Scientist: The antibody Fv covers a helix and the charged loop after it on the DNA polymerase beta-like region from Methanospirillum.

The target sequence is: MNRDQEGFSSDEKVIFNVIYSYASQIQEKYGEKIKRVILFGSWARGEGNSGSDVDLLVITSKLPIKSKIDIIGTACSFFTKTNVYLSIKVFSEDEFEQERDFSFIKTVIMEGKQIA

The starting Fv is: VH: EVQLQESGPSLVKPSQTLSLTCSVTGDSVSSKSWSWIRKFPGNKLEYMGYIDREGDAYYHPSLKSRISITRDTSKNQYYLQLNSVTTEDTATYYCARYGLSYWGQGTSVTVSS VL: DIVLTQSPATLSVTPGDSVSLSCRASQSVSKNIHWYQQKSHESPRLLIKYAFFRLSGIPSRFSGSGSGTDFTLSINSVETEDFGMYFCQQSSSDPRTFGGGTKLEIK

Predicted complex (target, then binder):
């Protein structure tokens, strides 16, 4: 895998640009209500390839369900434009803390890379 | 395409309220978050606060007791009020979209007797 | 508050020189540093997001690097239109803060 001067492969450059663009868009809408954006799954483990989903956990302050749907829905436009599939999970801070000891959140804590 | 324009007084007396308007074209005030930033003499920038798409405002802690950011979505405008100004509030005031990729031209405000 | 310290305060160069501008954060901001240029009588212009992602329309002579607390904006072969103020800004925690700036001026 060829890497540029910043240590990124061409695939990683595309993926991280999409992730940061997504994070920027939801922050443009919700500001500080977007507490954390965490990459997990195969891309966080260094096992990602062009066929891998990009798994993101978005941690928010408490939001109404319509806002959670909008956060997830904002990711859909990136597949059309970039052929990168963003798989979004949205947790409030309280939900994240309540589920800290369950397998999904433990996996995110162990392997996750905070993006924003 | 997104354009922001500040308007308001260029001179305000101490103890008065500074009121500024930001007019937005090319985007909807109700769909994004919108910021106020100021630049003091000596090139110091301060992020004053913002209003989000739900209408909730967030303020720099040092300003929280005297700042208000509001909006009028029907006019596609948002506003800054800064109460009890002093000469230390003399600055160029900018409106900007939250991500700071779109800025107004800035408006110079002097606080002087 | 996260304090961003920019150095040097003033950098005097001849067009064609290559320069590096430093931004140091008082605590880790990961890659949440953004770089702005401001010329006289103009609004700030965003150059670099997230330490090294150059915005569309920004000349390739501008590049950014760093992570954590130490960040650099590099300008390879300075051109006459590049003279002005340069600011870093962090978005890692509230309140958002700016560095004190570096003035790039002609020697």
């Amino acid at each position: 895998m060829n890497r540029d001067q910043e240590g990124f492969s061409s695939d990683e450059k595309v993926i991280f640009n999409v992730i940061y663009s997504y994070a920027s868009q939801i922050q443009e809408k919700y500001g500080e209500k977007i507490k954390r954006v965490i990459l997990f799954g195969s891309w966080a483990r260094g096992e990602g390839n062009s066929g891998s989903d990009v798994d993101l956990l978005v941690i928010t302050s408490k939001l109404p369900i319509k806002s959670k749907i909008d956060i997830i829905g904002t990711a859909c436009s990136f597949f059309t434009k970039t052929n990168v599939y963003l798989s979004i999970k949205v947790f409030s801070e309280d939900e994240f803390e309540q589920e800290r000891d369950f397998s999904f959140i433990k996996t995110v804590i162990m392997e996750g890379k905070q993006i924003a | 395409e997104v354009q922001l324009q500040e308007s308001g007084p260029s001179l305000v007396k101490p103890s008065q309220t500074l009121s500024l308007t930001c007019s937005v074209t090319g985007d909807s005030v109700s769909s994004k978050s919108w910021s106020w930033i100021r630049k003091f003499p000596g090139n110091k920038l301060e992020y004053m606060g913002y209003i989000d798409r739900e209408g909730d405002a967030y303020y720099h802690p040092s300003l929280k007791s005297r700042i208000s950011i509001t909006r009028d979505t029907s006019k596609n405008q948002y506003y800054l009020q800064l109460n009890s100004v002093t000469t230390e509030d003399t600055a160029t005031y900018y409106c900007a979209r939250y991500g700071l990729s779109y800025w107004g031209q800035g408006t110079s405000v002097t606080v002087s007797s | 508050d996260i304090v961003l310290t920019q150095s040097p305060a003033t950098l005097s160069v001849t067009p064609g020189d290559s320069v590096s501008l430093s931004c140091r954060a008082s605590q880790s901001v990961s890659k949440n540093i953004h770089w702005y240029q401001q010329k006289s009588h103009e609004s700030p212009r965003l150059l670099i997001k997230y330490a090294f992602f150059r915005l569309s329309g920004i000349p390739s002579r501008f590049s950014g690097s760093g992570s954590g607390t130490d960040f650099t904006l590099s300008i390879n072969s300075v051109e006459t239109e590049d003279f002005g103020m340069y600011f870093c800004q962090q978005s890692s925690s509230d309140p958002r803060t700016f560095g004190g700036g570096t003035k790039l001026e002609i020697k």

Colleague: Numbering is sequential along each chain. All structures and effects on binding here are computed, not measured.

Scientist: The first trial combines heavy-chain p.Tyr98Arg and light-chain p.Phe53Ile. The tyrosine rests against target Gln27 and Gly31, the phenylalanine against Phe16, Asn17 and Tyr20. What happens?

Colleague: The pair is predicted to impair binding greatly. No reliable bound arrangement emerges. Losing aromatic packing may matter, but neither replacement can be blamed individually.

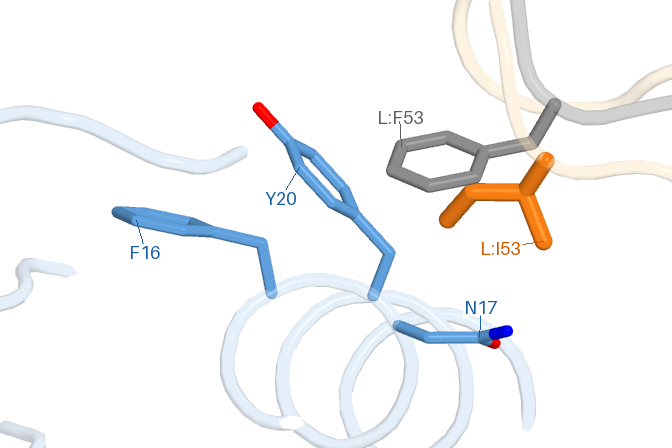
Light-chain p.Phe53Ile, with the old side chain gray, the new one orange, and target Phe16, Asn17 and Tyr20 blue. Throughout, dashed lines are the polar contacts of just the one model drawn; the text goes by what most predictions agree on, which may be fewer bonds.

Scientist: Heavy-chain Tyr50, in CDR-H2, lies against target Gly31 and Glu32 and hydrogen-bonds to the Glu32 backbone. What about p.Tyr50Trp?

Colleague: It is predicted to bind far worse, and the Fv cannot be placed with confidence. Tryptophan is bulkier and lacks the hydroxyl, so it probably fits this loop poorly.

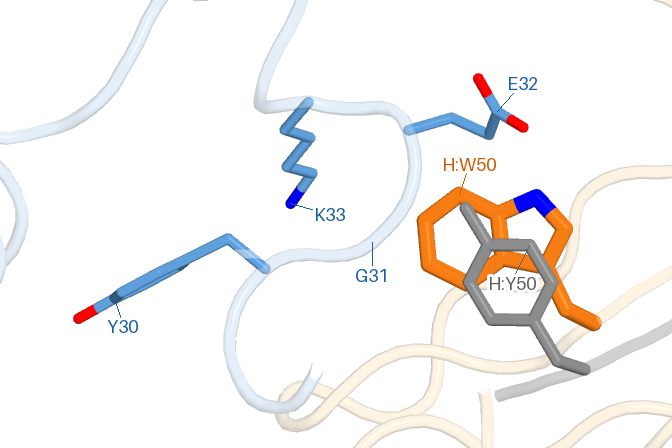
Heavy-chain p.Tyr50Trp beside target Tyr30 through Lys33.

Scientist: And heavy-chain p.Tyr50Arg at that same loop contact, with light-chain p.Arg96Ser, which removes a salt bridge to target Glu32?

Colleague: That is computed to be very unfavorable, again without a dependable complex. Both original residues hold Glu32, so changing them together plausibly releases the loop.

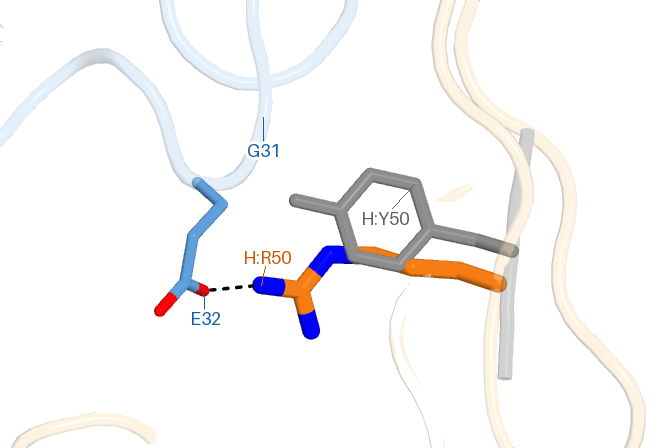
Heavy-chain p.Tyr50Arg beside target Gly31 and Glu32.

Scientist: Next come heavy-chain p.Ser31Glu and p.Arg53Phe. Ser31 only grazes target Lys29. Arg53 touches Lys29 and Tyr30, shares a backbone hydrogen bond with Lys29, and pairs with target Asp70.

Colleague: These are predicted to improve binding, and both enter the parent sequence, the best design so far. Glu31 forms a salt bridge with Lys29, while Phe53 retains only the packing. Replacing repulsion near Lys29 with attraction probably outweighs the lost polar contacts, including the bridge from heavy-chain Asp56 to target Lys33.

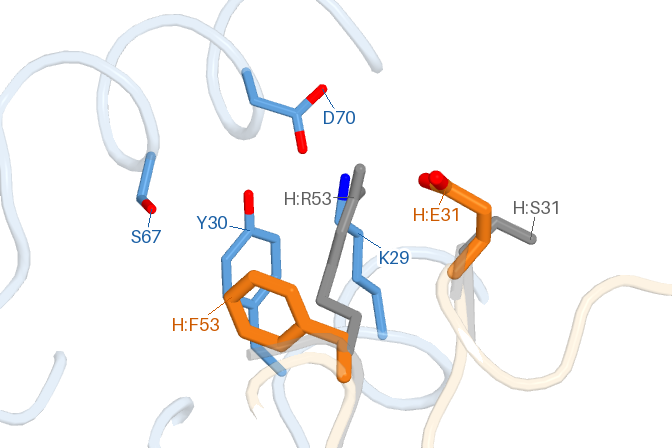
Heavy-chain p.Ser31Glu and p.Arg53Phe with target Lys29, Tyr30, Ser67 and Asp70.

Scientist: What of heavy-chain p.Ser101Leu with light-chain p.Tyr50Thr? The serine hardly reaches target Glu28. The tyrosine contacts target Tyr20 and Ala116 and hydrogen-bonds to Gln27.

Colleague: This is a poorer predicted binder than the parent sequence. Leu101 finds no lasting contact, and Thr50 keeps only Tyr20. Threonine is probably too short to span that surface, though the two effects are not separated.

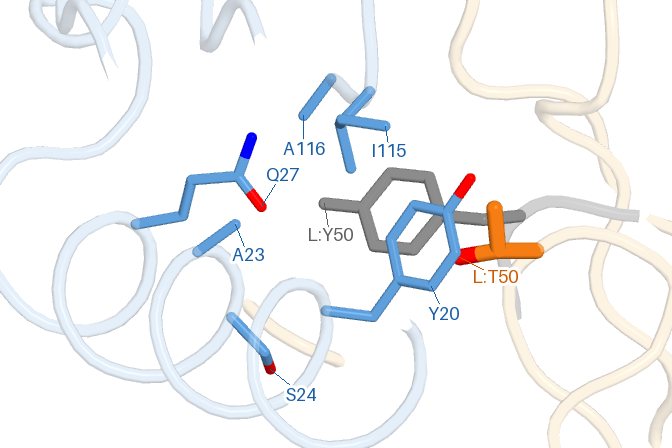
Light-chain p.Tyr50Thr near target Tyr20, Gln27 and Ala116.

Scientist: Heavy-chain Glu54 forms a salt bridge with target Lys33. How does p.Glu54Leu fare?

Colleague: It is predicted to be damaging. Leucine leans on Lys33, while heavy-chain Asp56 and Tyr58 gain polar contacts with that lysine. These apparently cannot make up for the missing negative charge.

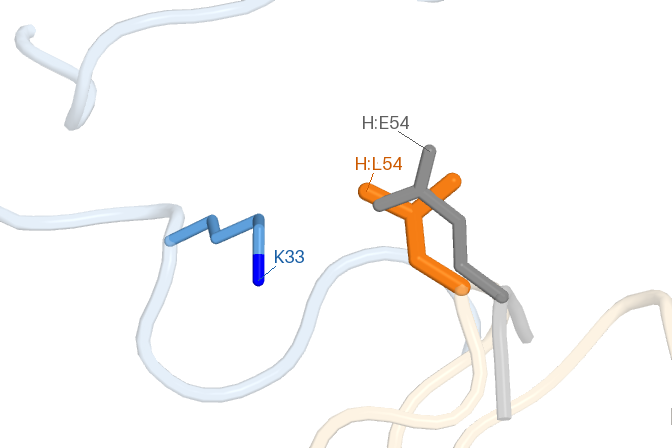
Heavy-chain p.Glu54Leu beside target Lys33.

Scientist: Light-chain Asp94, in CDR-L3, sits close to target Glu32. What does p.Asp94Ser do?

Colleague: It is computed to be favorable and joins the parent sequence. Serine hydrogen-bonds to Glu32, and relieving the repulsion between acids likely helps. The gain comes even though heavy-chain Glu31 loses its bridge to target Lys29.

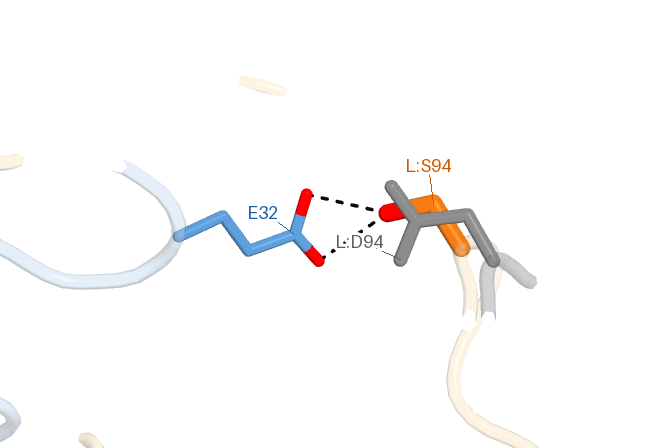
Light-chain p.Asp94Ser beside target Glu32.

Scientist: Consider heavy-chain p.Phe53Tyr with light-chain p.Phe53Gln. The heavy-chain ring covers target Lys29 and Tyr30, and the light-chain ring covers Asn17 and Tyr20.

Colleague: Predicted binding is about the same, so neither is kept. Tyrosine preserves the packing and adds a hydrogen bond to target Ser67. Glutamine bonds to target Ser21 and the Asn17 backbone. The new polar contacts may merely offset lost packing and the cost of shedding water.

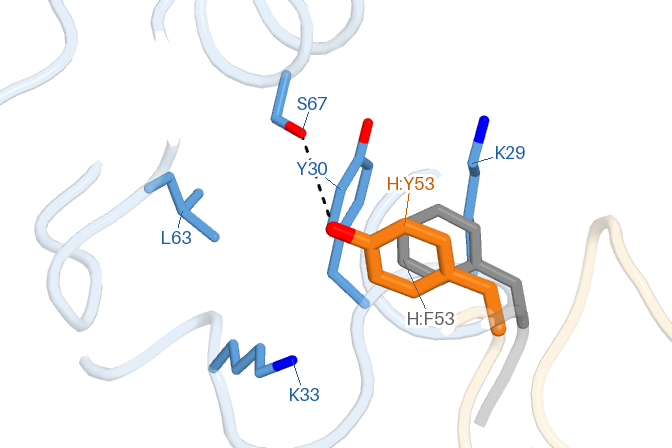
Heavy-chain p.Phe53Tyr near target Lys29, Tyr30 and Ser67.

Scientist: How about heavy-chain p.Ser33Asn and p.Tyr50His? Ser33 hydrogen-bonds to the backbone of target Glu28 and Lys29, and Tyr50 still holds Gly31 and Glu32.

Colleague: Together they are predicted to impair binding severely. Asn33 bonds only to the Glu28 backbone. His50 touches Glu32 but loses Gly31 and the backbone bond. Recognizing this stretch of backbone seems to require precise side-chain geometry.

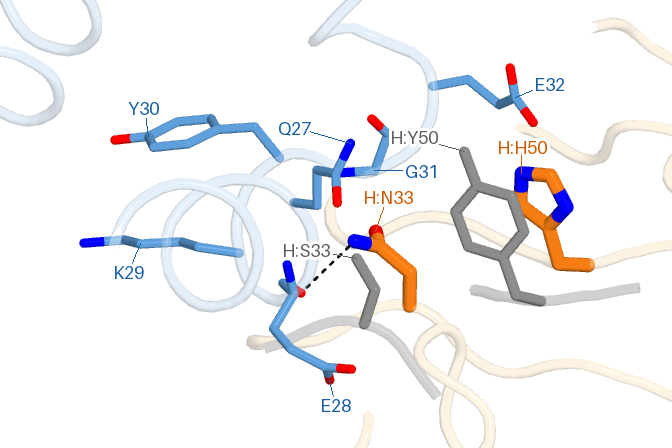
Heavy-chain p.Ser33Asn and p.Tyr50His along target Gln27 through Glu32.

Scientist: Another trial pairs light-chain p.Ser30Leu and p.Phe53Ile. Ser30 has no consistent partner, while Phe53 lies on target Asn17 and Tyr20.

Colleague: That design is predicted to bind better and becomes the parent sequence. Leu30 reaches target Gln114, Ile53 keeps the ring's partners, and heavy-chain Glu31 and Asp56 regain their salt bridges. Broader packing may explain the gain. Since isoleucine is acceptable here, heavy-chain p.Tyr98Arg looks the likelier cause of the first trial's result.

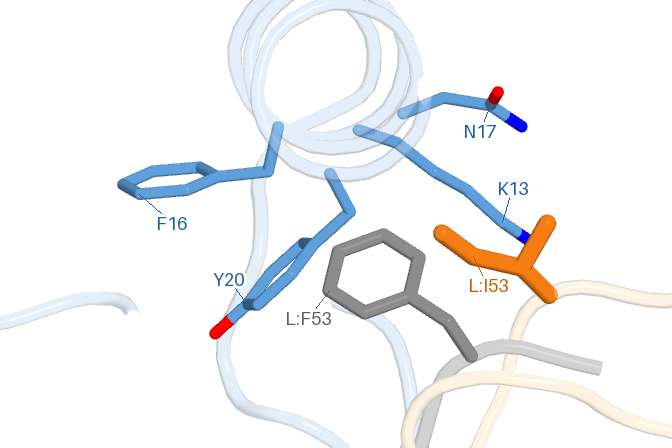
Light-chain p.Phe53Ile near target Phe16, Asn17 and Tyr20.

Scientist: The backbone of heavy-chain Gly99, in CDR-H3, hydrogen-bonds to target Glu28. What follows from p.Gly99Thr?

Colleague: It is predicted to be tolerated, without a clear gain, so glycine stays. Threonine keeps that bond and adds packing and hydrogen bonding with Glu28. Light-chain Lys49 loses its bond to target Ser24, perhaps cancelling the benefit.

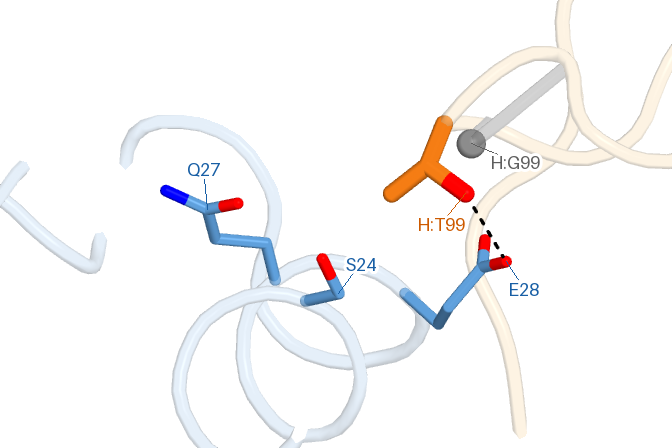
Heavy-chain p.Gly99Thr with target Ser24, Gln27 and Glu28.

Scientist: And heavy-chain p.Tyr98Glu with light-chain p.Phe52Arg? The tyrosine now contacts target Gln27, Glu28 and Gly31, and the phenylalanine contacts Glu6, Phe8 and Tyr20.

Colleague: That gives a much poorer predicted binder. Glu98 touches only Glu28, and Arg52 trades its packing for a salt bridge to Glu6. Heavy-chain Gly99 also loses its bond to Glu28. Removing both rings and placing an acid beside an acid could each contribute.

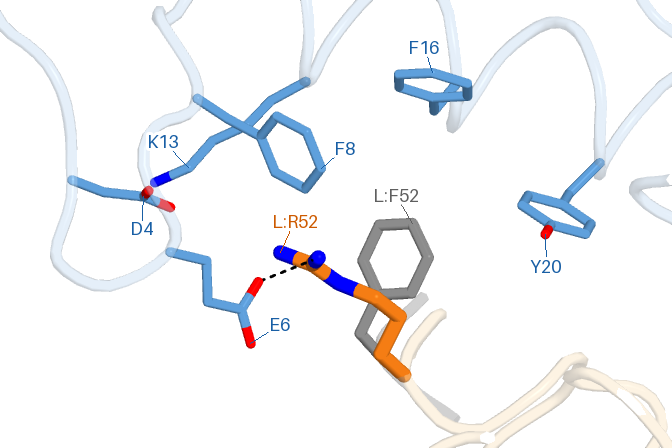
Light-chain p.Phe52Arg near target Glu6, Phe8 and Tyr20.

Scientist: Heavy-chain Phe53 still rests on target Lys29 and Tyr30. What about p.Phe53Leu?

Colleague: The replacement is computed to be roughly neutral, and the parent sequence stands. Leucine covers the same residues and makes a backbone hydrogen bond with Lys29, although heavy-chain Glu31 loses its bridge. Aromaticity appears unnecessary here.

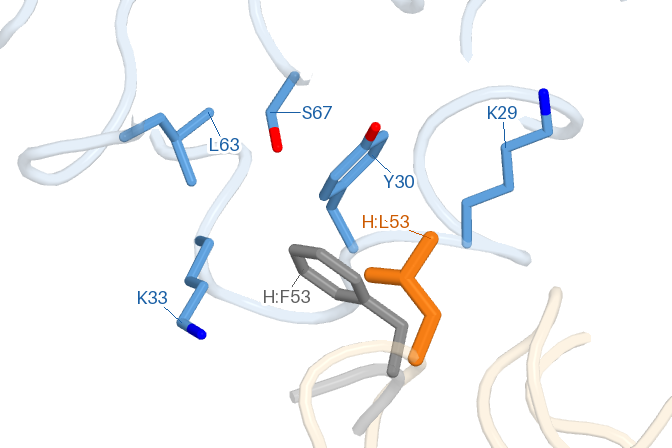
Heavy-chain p.Phe53Leu beside target Lys29 and Tyr30.

Scientist: Take light-chain p.Lys31Arg and p.Ser92Leu. The lysine forms a salt bridge with target Glu6 and touches Phe8 and Tyr20. The serine makes no stable contact.

Colleague: The combination is predicted to be advantageous, and both are carried forward. Arg31 preserves the lysine's contacts, Leu92 settles against target Ala116, and light-chain Asn32 gains a hydrogen bond to the target Ile115 backbone. Closer engagement of that strand is a plausible reason, though neither replacement is tested alone.

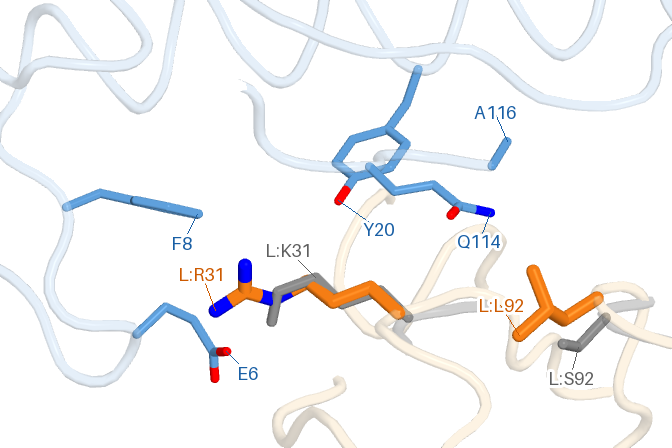
Light-chain p.Lys31Arg and p.Ser92Leu with target Glu6, Phe8, Tyr20, Gln114 and Ala116.

Scientist: What about light-chain p.Phe52Leu and p.Ser94Gln? Phe52 sits against target Phe8 and Tyr20, and Ser94 hydrogen-bonds to Glu32.

Colleague: Predicted binding hardly changes, so neither is adopted. Leu52 contacts target Glu6 and Phe8. Gln94 bonds to Glu32 and lies against it, while light-chain Arg96 loses its salt bridge there. These look like even trades.

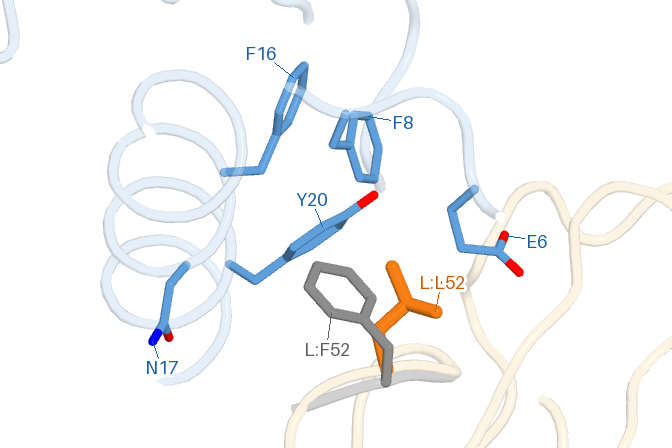
Light-chain p.Phe52Leu near target Glu6, Phe8 and Tyr20.

Scientist: Which design is best overall?

Colleague: It carries heavy-chain p.Ser31Glu and p.Arg53Phe, with light-chain p.Ser30Leu, p.Lys31Arg, p.Phe53Ile, p.Ser92Leu and p.Asp94Ser. It is predicted to bind far better than the starting Fv, through a confidently modelled interface.

Its sequence is: VH: EVQLQESGPSLVKPSQTLSLTCSVTGDSVSEKSWSWIRKFPGNKLEYMGYIDFEGDAYYHPSLKSRISITRDTSKNQYYLQLNSVTTEDTATYYCARYGLSYWGQGTSVTVSS VL: DIVLTQSPATLSVTPGDSVSLSCRASQSVLRNIHWYQQKSHESPRLLIKYAFIRLSGIPSRFSGSGSGTDFTLSINSVETEDFGMYFCQQSLSSPRTFGGGTKLEIK

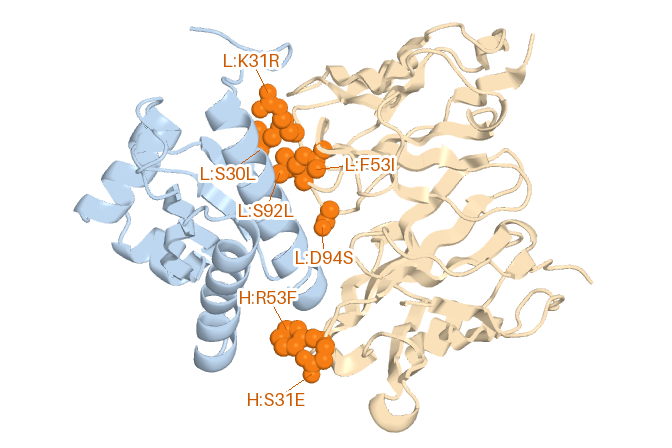
The whole final complex, with the target pale blue, the binder pale orange, and side chains that differ from the start as orange spheres.

Scientist: So what does this target want from a binder?

Colleague: Along target Gln27 to Glu32, the predictions favor keeping heavy-chain Tyr50, Tyr98 and the small Ser33, although only Tyr50 is changed in isolation. They also favor complementary charges: heavy-chain Glu31 by target Lys29, heavy-chain Asp52, Glu54 and Asp56 around Lys33, and heavy-chain Arg97 by Glu28. Target Glu32 suits a neutral polar residue at light-chain 94, alongside Arg96. Heavy-chain 53 accepts phenylalanine, leucine or tyrosine.

Around target Phe8 and Tyr20, the favored light chain has Tyr50, nonpolar residues at 52 and 53, and a positive residue at 31 reaching target Glu6, though glutamine also seems tolerated at 53. Leucines at light-chain 30 and 92 extend the interface onto the target's C-terminal strand.

The predictions argue against replacing heavy-chain Tyr50, removing the acid at heavy-chain 54, exchanging packed rings for charged side chains, or setting like charges face to face.